The target is nitrogen fixation protein NifZ from Bradyrhizobium.

Target sequence: MSEPGFLKYRRGQRVKTTVDIINDGSFPNAEPDGVLLGAGVAGEIIRVAIHTDANVPIYTVDFGERLLIGCLEEEITGL

Starting nanobody, numbered sequentially along the chain: QVQLVESGGGLAQAGGSLRLSCAASGRISKHYFMAWFRQPPGKEREFVAAGMWSIGYTYYADSVKGRFTISRDNAKNTVYLQMNSLKPEDTAVYYCAAHAIRNVNYLDDIPYWGQGTQVTVSS

Every structure and outcome here is a computed prediction, untested by experiment.

Is a mutant carrying H31N and I101P better than the starting binder, worse, or tied? The binder's His31 rests on the target's Ile22, Asp24 and Asp33, while Ile101 touches target Ile58 and Leu72 and hydrogen-bonds through its backbone to Asp24. It is predicted to be worse. No reliable binding arrangement emerges. Proline, lacking a backbone NH, is the likelier culprit, though the swaps are not separated.

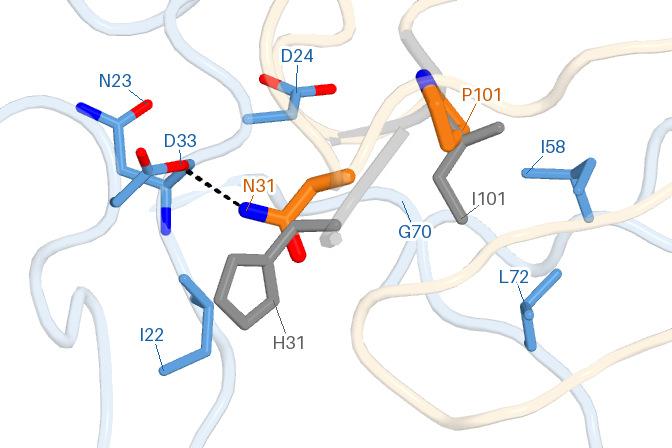
H31N and I101P near target Asp24, Asp33 and Ile58, with old side chains gray, new ones orange and target residues blue. These views use one predicted model apiece and draw its polar contacts as dashes; some don't hold up in repeat predictions, and the text doesn't count them.

Would V104T and D108E change how the starting design binds? In the binder's CDR3 loop, Val104 leans on target Arg47 and Asp108 forms a salt bridge with it. Predicted binding is essentially unchanged. Thr104 contacts target Thr60 instead and Glu108 finds no lasting partner, suggesting the bridge is dispensable.

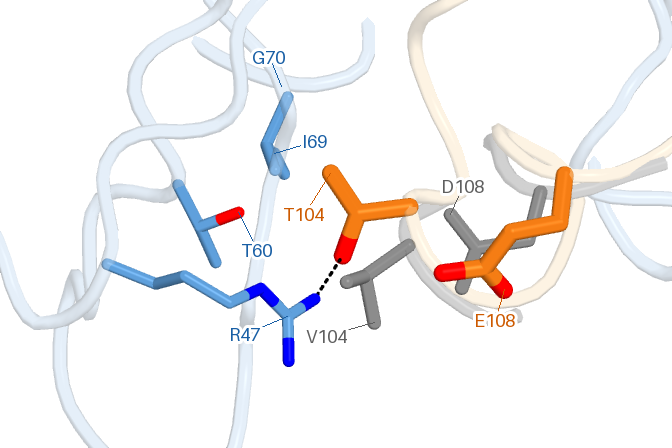
V104T and D108E with target Arg47 and Thr60.

What happens to affinity with H31R, at the position facing target Ile22, Asp24 and Asp33, plus I55R, where the binder's CDR2 meets target Glu75? Predicted affinity holds steady. Arg31 keeps Ile22 and Asp24, and Arg55 only grazes target Leu72. Neither forms a salt bridge, which may be why the added charge brings nothing.

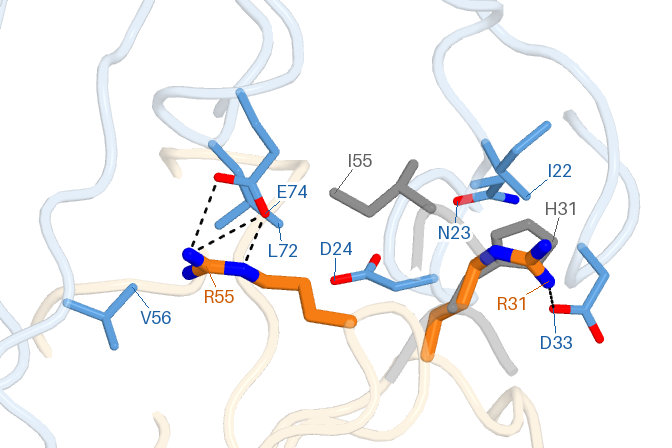
H31R and I55R with target Asp24, Leu72 and Glu74.

Is a mutant with M52I and V104T likely to gain or lose affinity? The binder's Met52 lies against target Leu72, and Val104 against Arg47. A gain is predicted, and this becomes the current lead. Ile52 reaches both Val56 and Leu72 of the target, and Thr104 hydrogen-bonds to Thr60. A branched hydrocarbon on a greasy patch and a paired hydroxyl could both help.

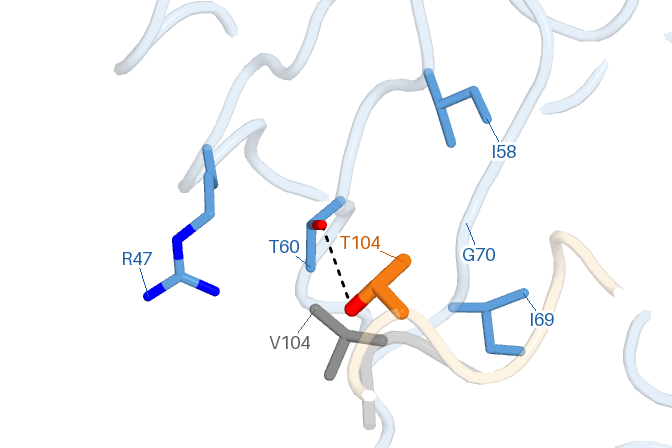
V104T with target Arg47, Ile58 and Thr60.

Do S29D, Y32H and Y59R strengthen or weaken the association? The current lead's Ser29 and Tyr32 touch target Asp24, and its Tyr59 covers target Asp53, Ala54 and Asn55. They weaken it in the prediction. His32 and Arg59 find hydrogen bonds to the target backbone, but Asp29 sits near target Asp33, which loses its salt bridge to binder Arg27. Repulsion between the acids plausibly contributes.

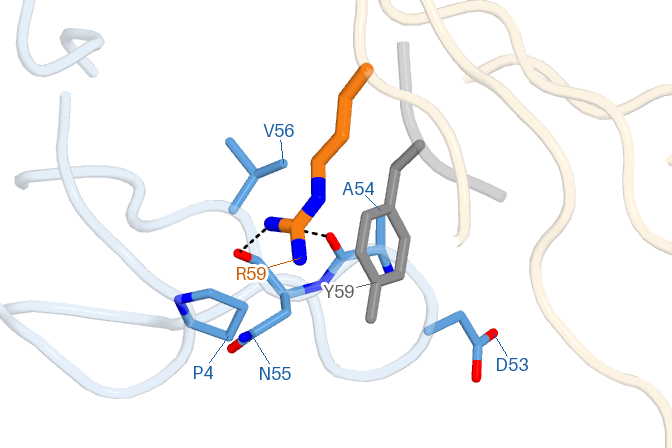
Y59R with target Asp53 through Val56.

Is I52F with R102Y better, worse or a tie? Binder Ile52 touches target Val56 and Leu72. Arg102 nestles among target Ile21, Asp24, Phe27 and Leu36, hydrogen-bonds to Ile22, Asp24 and Gly70, and pairs with Glu75. The prediction is far worse, with no dependable placement of the binder. Tyrosine cannot reproduce arginine's reach and charge, a likely cause, though the bulkier Phe52 may also matter.

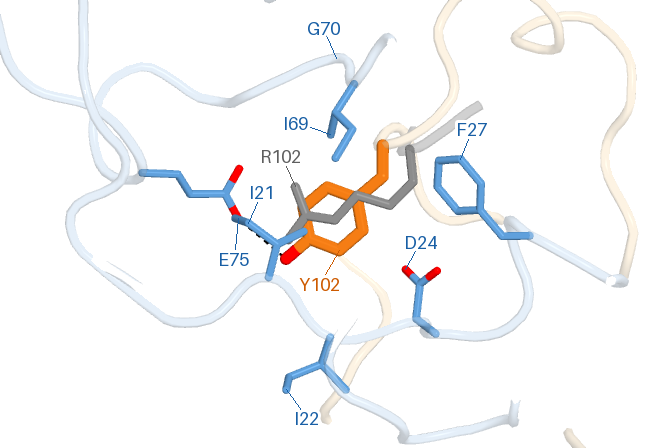
R102Y with target Ile22, Asp24, Gly70 and Glu75.

Would N103P and I110A alter binding? The binder's Asn103 hydrogen-bonds to target Ser26 and rests on Phe27, whereas Ile110 has no stable contact. Yes, weaker binding is predicted. Pro103 still touches Ser26 but loses the hydrogen bonds, and binder Arg102 slips off target Leu36. Proline probably disturbs this closely fitted loop.

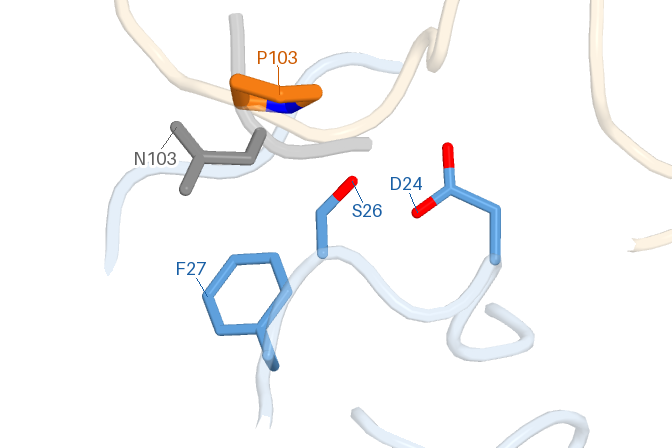
N103P with target Asp24, Ser26 and Phe27.

How does affinity respond to I101T and L107F? Both original binder residues touch target Ile58, and Ile101 also meets Leu72 and bonds to Asp24 through its backbone. Computed affinity stays level. Thr101 keeps that bond and adds another to Asp24 but gives up Leu72, while Phe107 extends to target Ala49. The gains and losses may cancel.

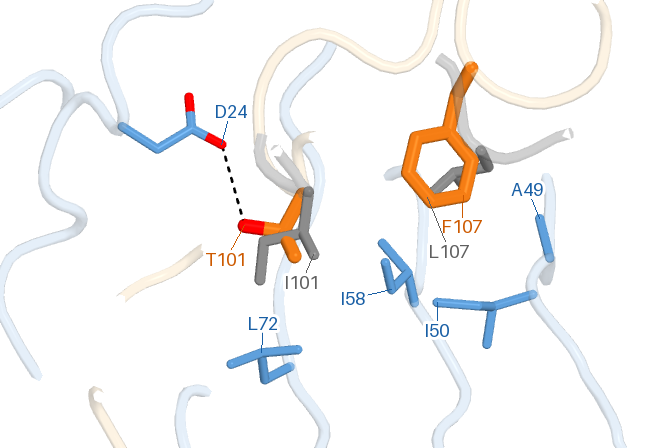
I101T and L107F with target Asp24, Ala49 and Ile58.

Should F33L with Y57F gain or lose affinity? Binder Phe33 sits on target His51 and Ala54, and Tyr57 lies on Val56 while hydrogen-bonding to the backbone of Ala54 and Asn55. Probably neither, by the prediction. Both new residues contact target Val56, and Phe57 also reaches Met1. Nonpolar contact seems to make up for the missing hydroxyl.

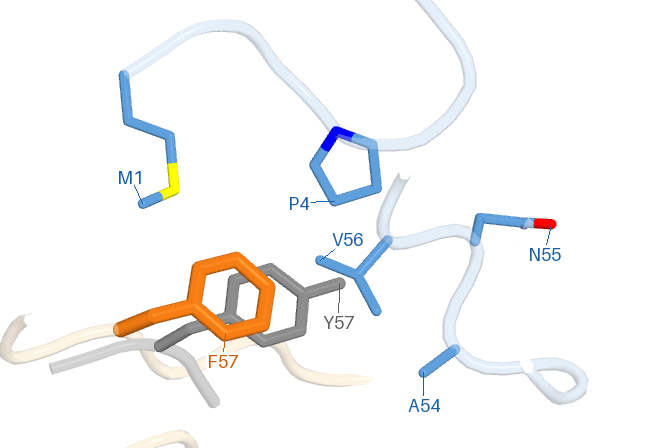
Y57F with target Met1, Ala54, Asn55 and Val56.

Do H31N, Y32W and A100L tighten or loosen the complex? In the current lead, His31 touches target Ile22, Tyr32 touches Asp24, and Ala100 just brushes Asp24 and Ser26. They are predicted to tighten it, and all three are carried forward. Leu100 now fits against Asp24 and Ser26, while Asn31 and Trp32 make only light contact. Filling space beside that target loop is a plausible reason, though no swap is isolated.

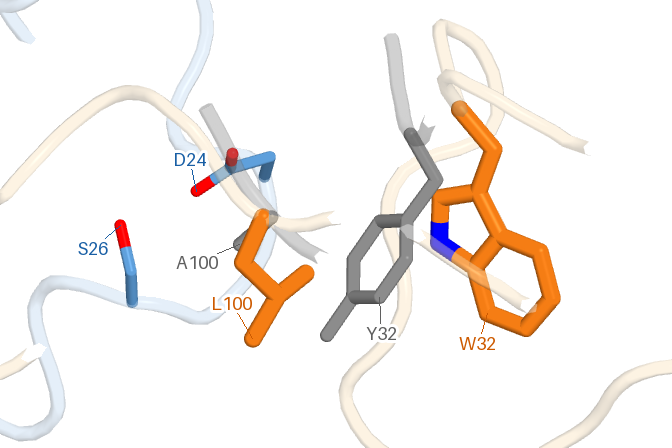
A100L and Y32W with target Asp24 and Ser26.

Does F33V with I55D come out better, worse or even? The binder's Phe33 covers target His51 and Ala54, and Ile55 lies on Leu72 and Glu74. It is modelled as far worse, and no trustworthy complex forms. Valine may be too short for its patch, and aspartate would put negative charge beside Glu74.

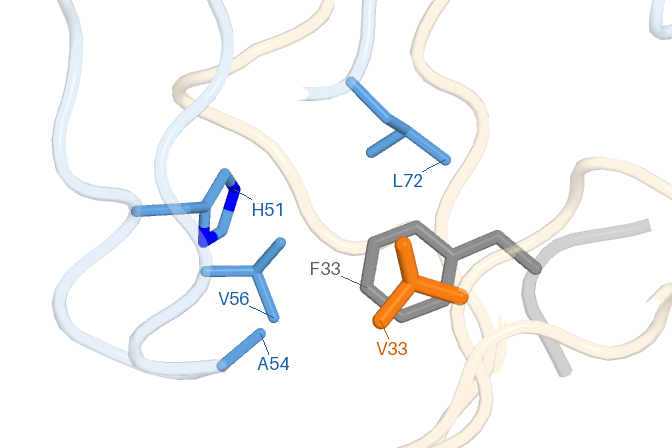
F33V with target His51, Ala54 and Val56.

Would I28P, A50L and I55L make any difference? Binder Ile28 and Ala50 skim target Asp24 and Ala54 respectively, and Ile55 contacts Leu72 and Glu74. Yes, predicted binding is much weaker. Pro28 and Leu50 hardly engage, Leu55 keeps only Leu72, and binder Phe33 and Tyr57 both lose contacts with target Ala54. Extra bulk at 50 might displace them, but the cause is unclear.

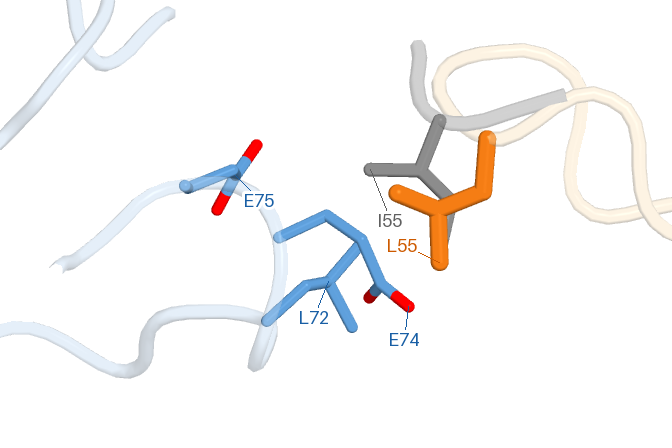
I55L with target Leu72, Glu74 and Glu75.

What becomes of affinity with R27Y and D108E? The binder's Arg27 now bonds to the backbone of target Gly25 and touches Pro28 and Pro32, while Asp108 has no steady partner. Predicted affinity rises, and this mutant becomes the current lead. Tyr27 lies on Pro28, binder Lys30 gains target Pro32, and Asn31 bonds to the backbone of target Asp24. Glu108 makes no lasting contact, so the benefit may come from CDR1 settling with a ring against proline.

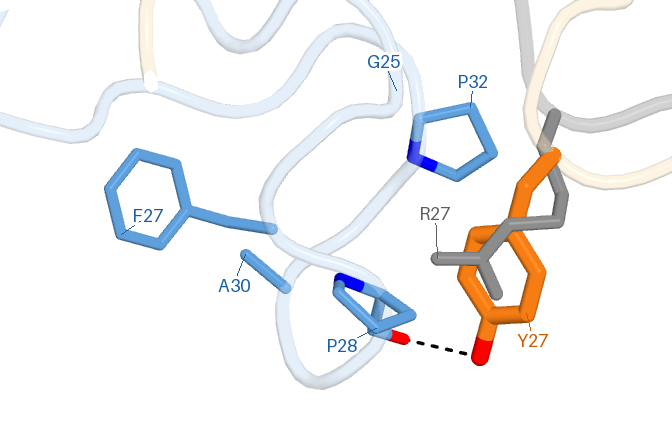
R27Y with target Gly25, Pro28 and Pro32.

Are F33Y and L107H likely to add affinity or cost it? Binder Phe33 contacts target His51 and Ala54, and Leu107 lightly meets Arg47, Ile58 and Thr60. A large loss is predicted. Tyr33 keeps only Ala54, His107 disengages, and the binder's Lys30 and Asn31 lose their holds. Added polarity may suit these spots poorly.

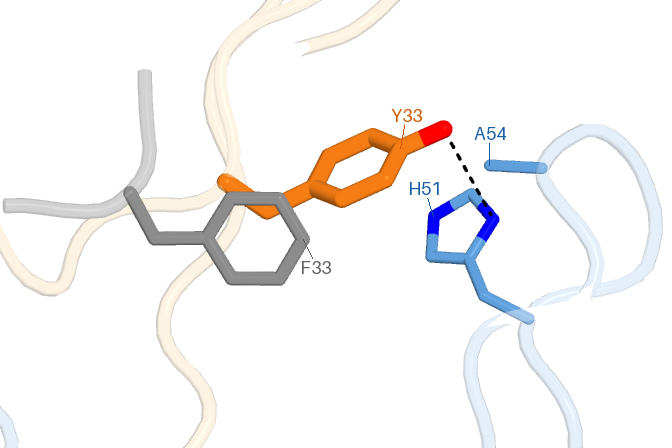
F33Y with target His51 and Ala54.

Do F33G, Y57F and Y59F strengthen or weaken binding? Together the original binder rings cover target His51 and Asp53 through Val56, with Tyr57 bonding to the Ala54 backbone. They greatly weaken predicted binding, leaving no credible docked arrangement. Since Y57F was tolerated alongside F33L, suspicion falls mainly on removing the side chain at 33, though Y59F is untested alone.

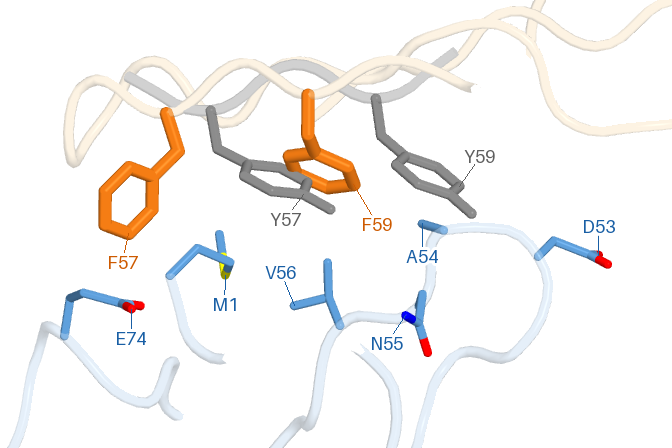
Y59F and Y57F with target Asp53 through Val56.

Is the I52V, S54G and Y57E mutant better, worse or tied? Binder Ile52 touches target Val56, Ser54 grazes Leu72 and Glu75, and Tyr57 holds Ala54 and Val56. It is predicted to be far worse. The binder shifts, Val52 moves to Leu72, Gly54 loses contact, and Glu57 lands beside target Glu74. Losing the ring and confronting like charges probably both hurt.

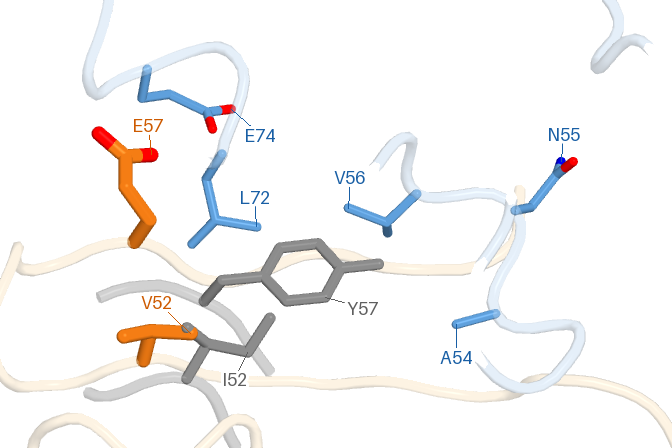
Y57E and I52V with target Val56, Leu72 and Glu74.

Would N31T and Y57N change binding? The binder's Asn31 and Tyr57 hydrogen-bond to the target backbone at Asp24 and Ala54 respectively, and the ring also covers Val56. Yes, the modelled binding is much weaker. Thr31 only brushes target Ile22 and Asp24, and Asn57 turns to bond with Glu74. That bond apparently cannot replace what is lost.

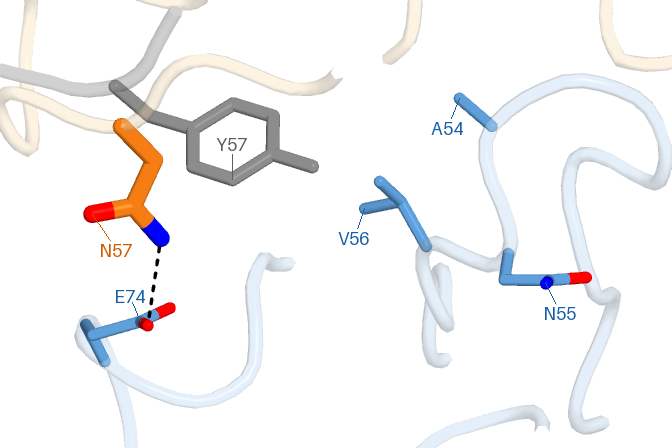
Y57N with target Ala54, Val56 and Glu74.

What do L100G and N103D do to affinity? Binder Leu100 presses on target Asp24 and Ser26, and Asn103 bonds to Ser26 and touches Phe27. Predicted affinity falls sharply. Gly100 and Asp103 retain only faint contact. Glycine probably leaves a gap, and aspartate may be unwelcome on a loop containing Asp24.

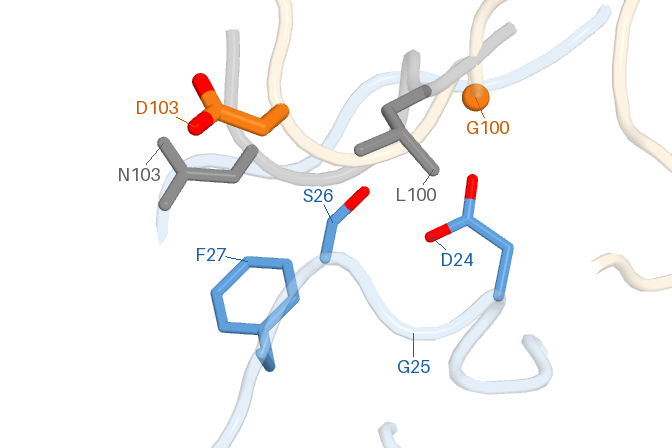
L100G and N103D with target Asp24 through Phe27.

The best design overall carries R27Y, H31N, Y32W, M52I, A100L, V104T and D108E. Its modelled interface is confident, and it is predicted to bind far better than the start.

Final sequence: QVQLVESGGGLAQAGGSLRLSCAASGYISKNWFMAWFRQPPGKEREFVAAGIWSIGYTYYADSVKGRFTISRDNAKNTVYLQMNSLKPEDTAVYYCAAHLIRNTNYLEDIPYWGQGTQVTVSS

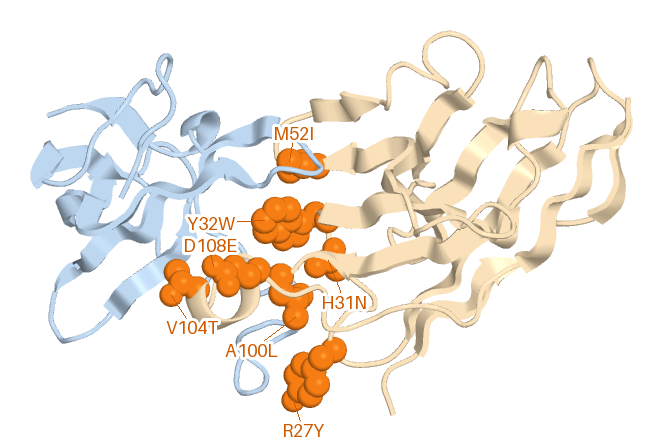
The final complex, with the target pale blue, the binder pale orange and side chains that differ from the start as orange spheres.

The predictions favor a binder whose CDR3 grips the target loop from Ile21 to Phe27. Arg102 is central, also reaching target Gly70 and Glu75. Around it they favor leucine at 100, isoleucine or threonine at 101, asparagine at 103, and threonine at 104 facing target Thr60. In CDR1, Tyr27 against target Pro28, with Asn31 and Trp32 beside Asp24, belongs to the preferred combination.

The target's surface from His51 to Val56, with nearby Leu72, appears to want sizeable nonpolar or aromatic binder residues: phenylalanine or leucine at 33, isoleucine at 52 and 55, and rings at 57 and 59. The predictions disfavor proline at 101 or 103, shrinking 33, 57 or 100, and acids near target Asp24, Asp33 or Glu74. Because every mutant combines swaps, these single-position preferences remain inferences.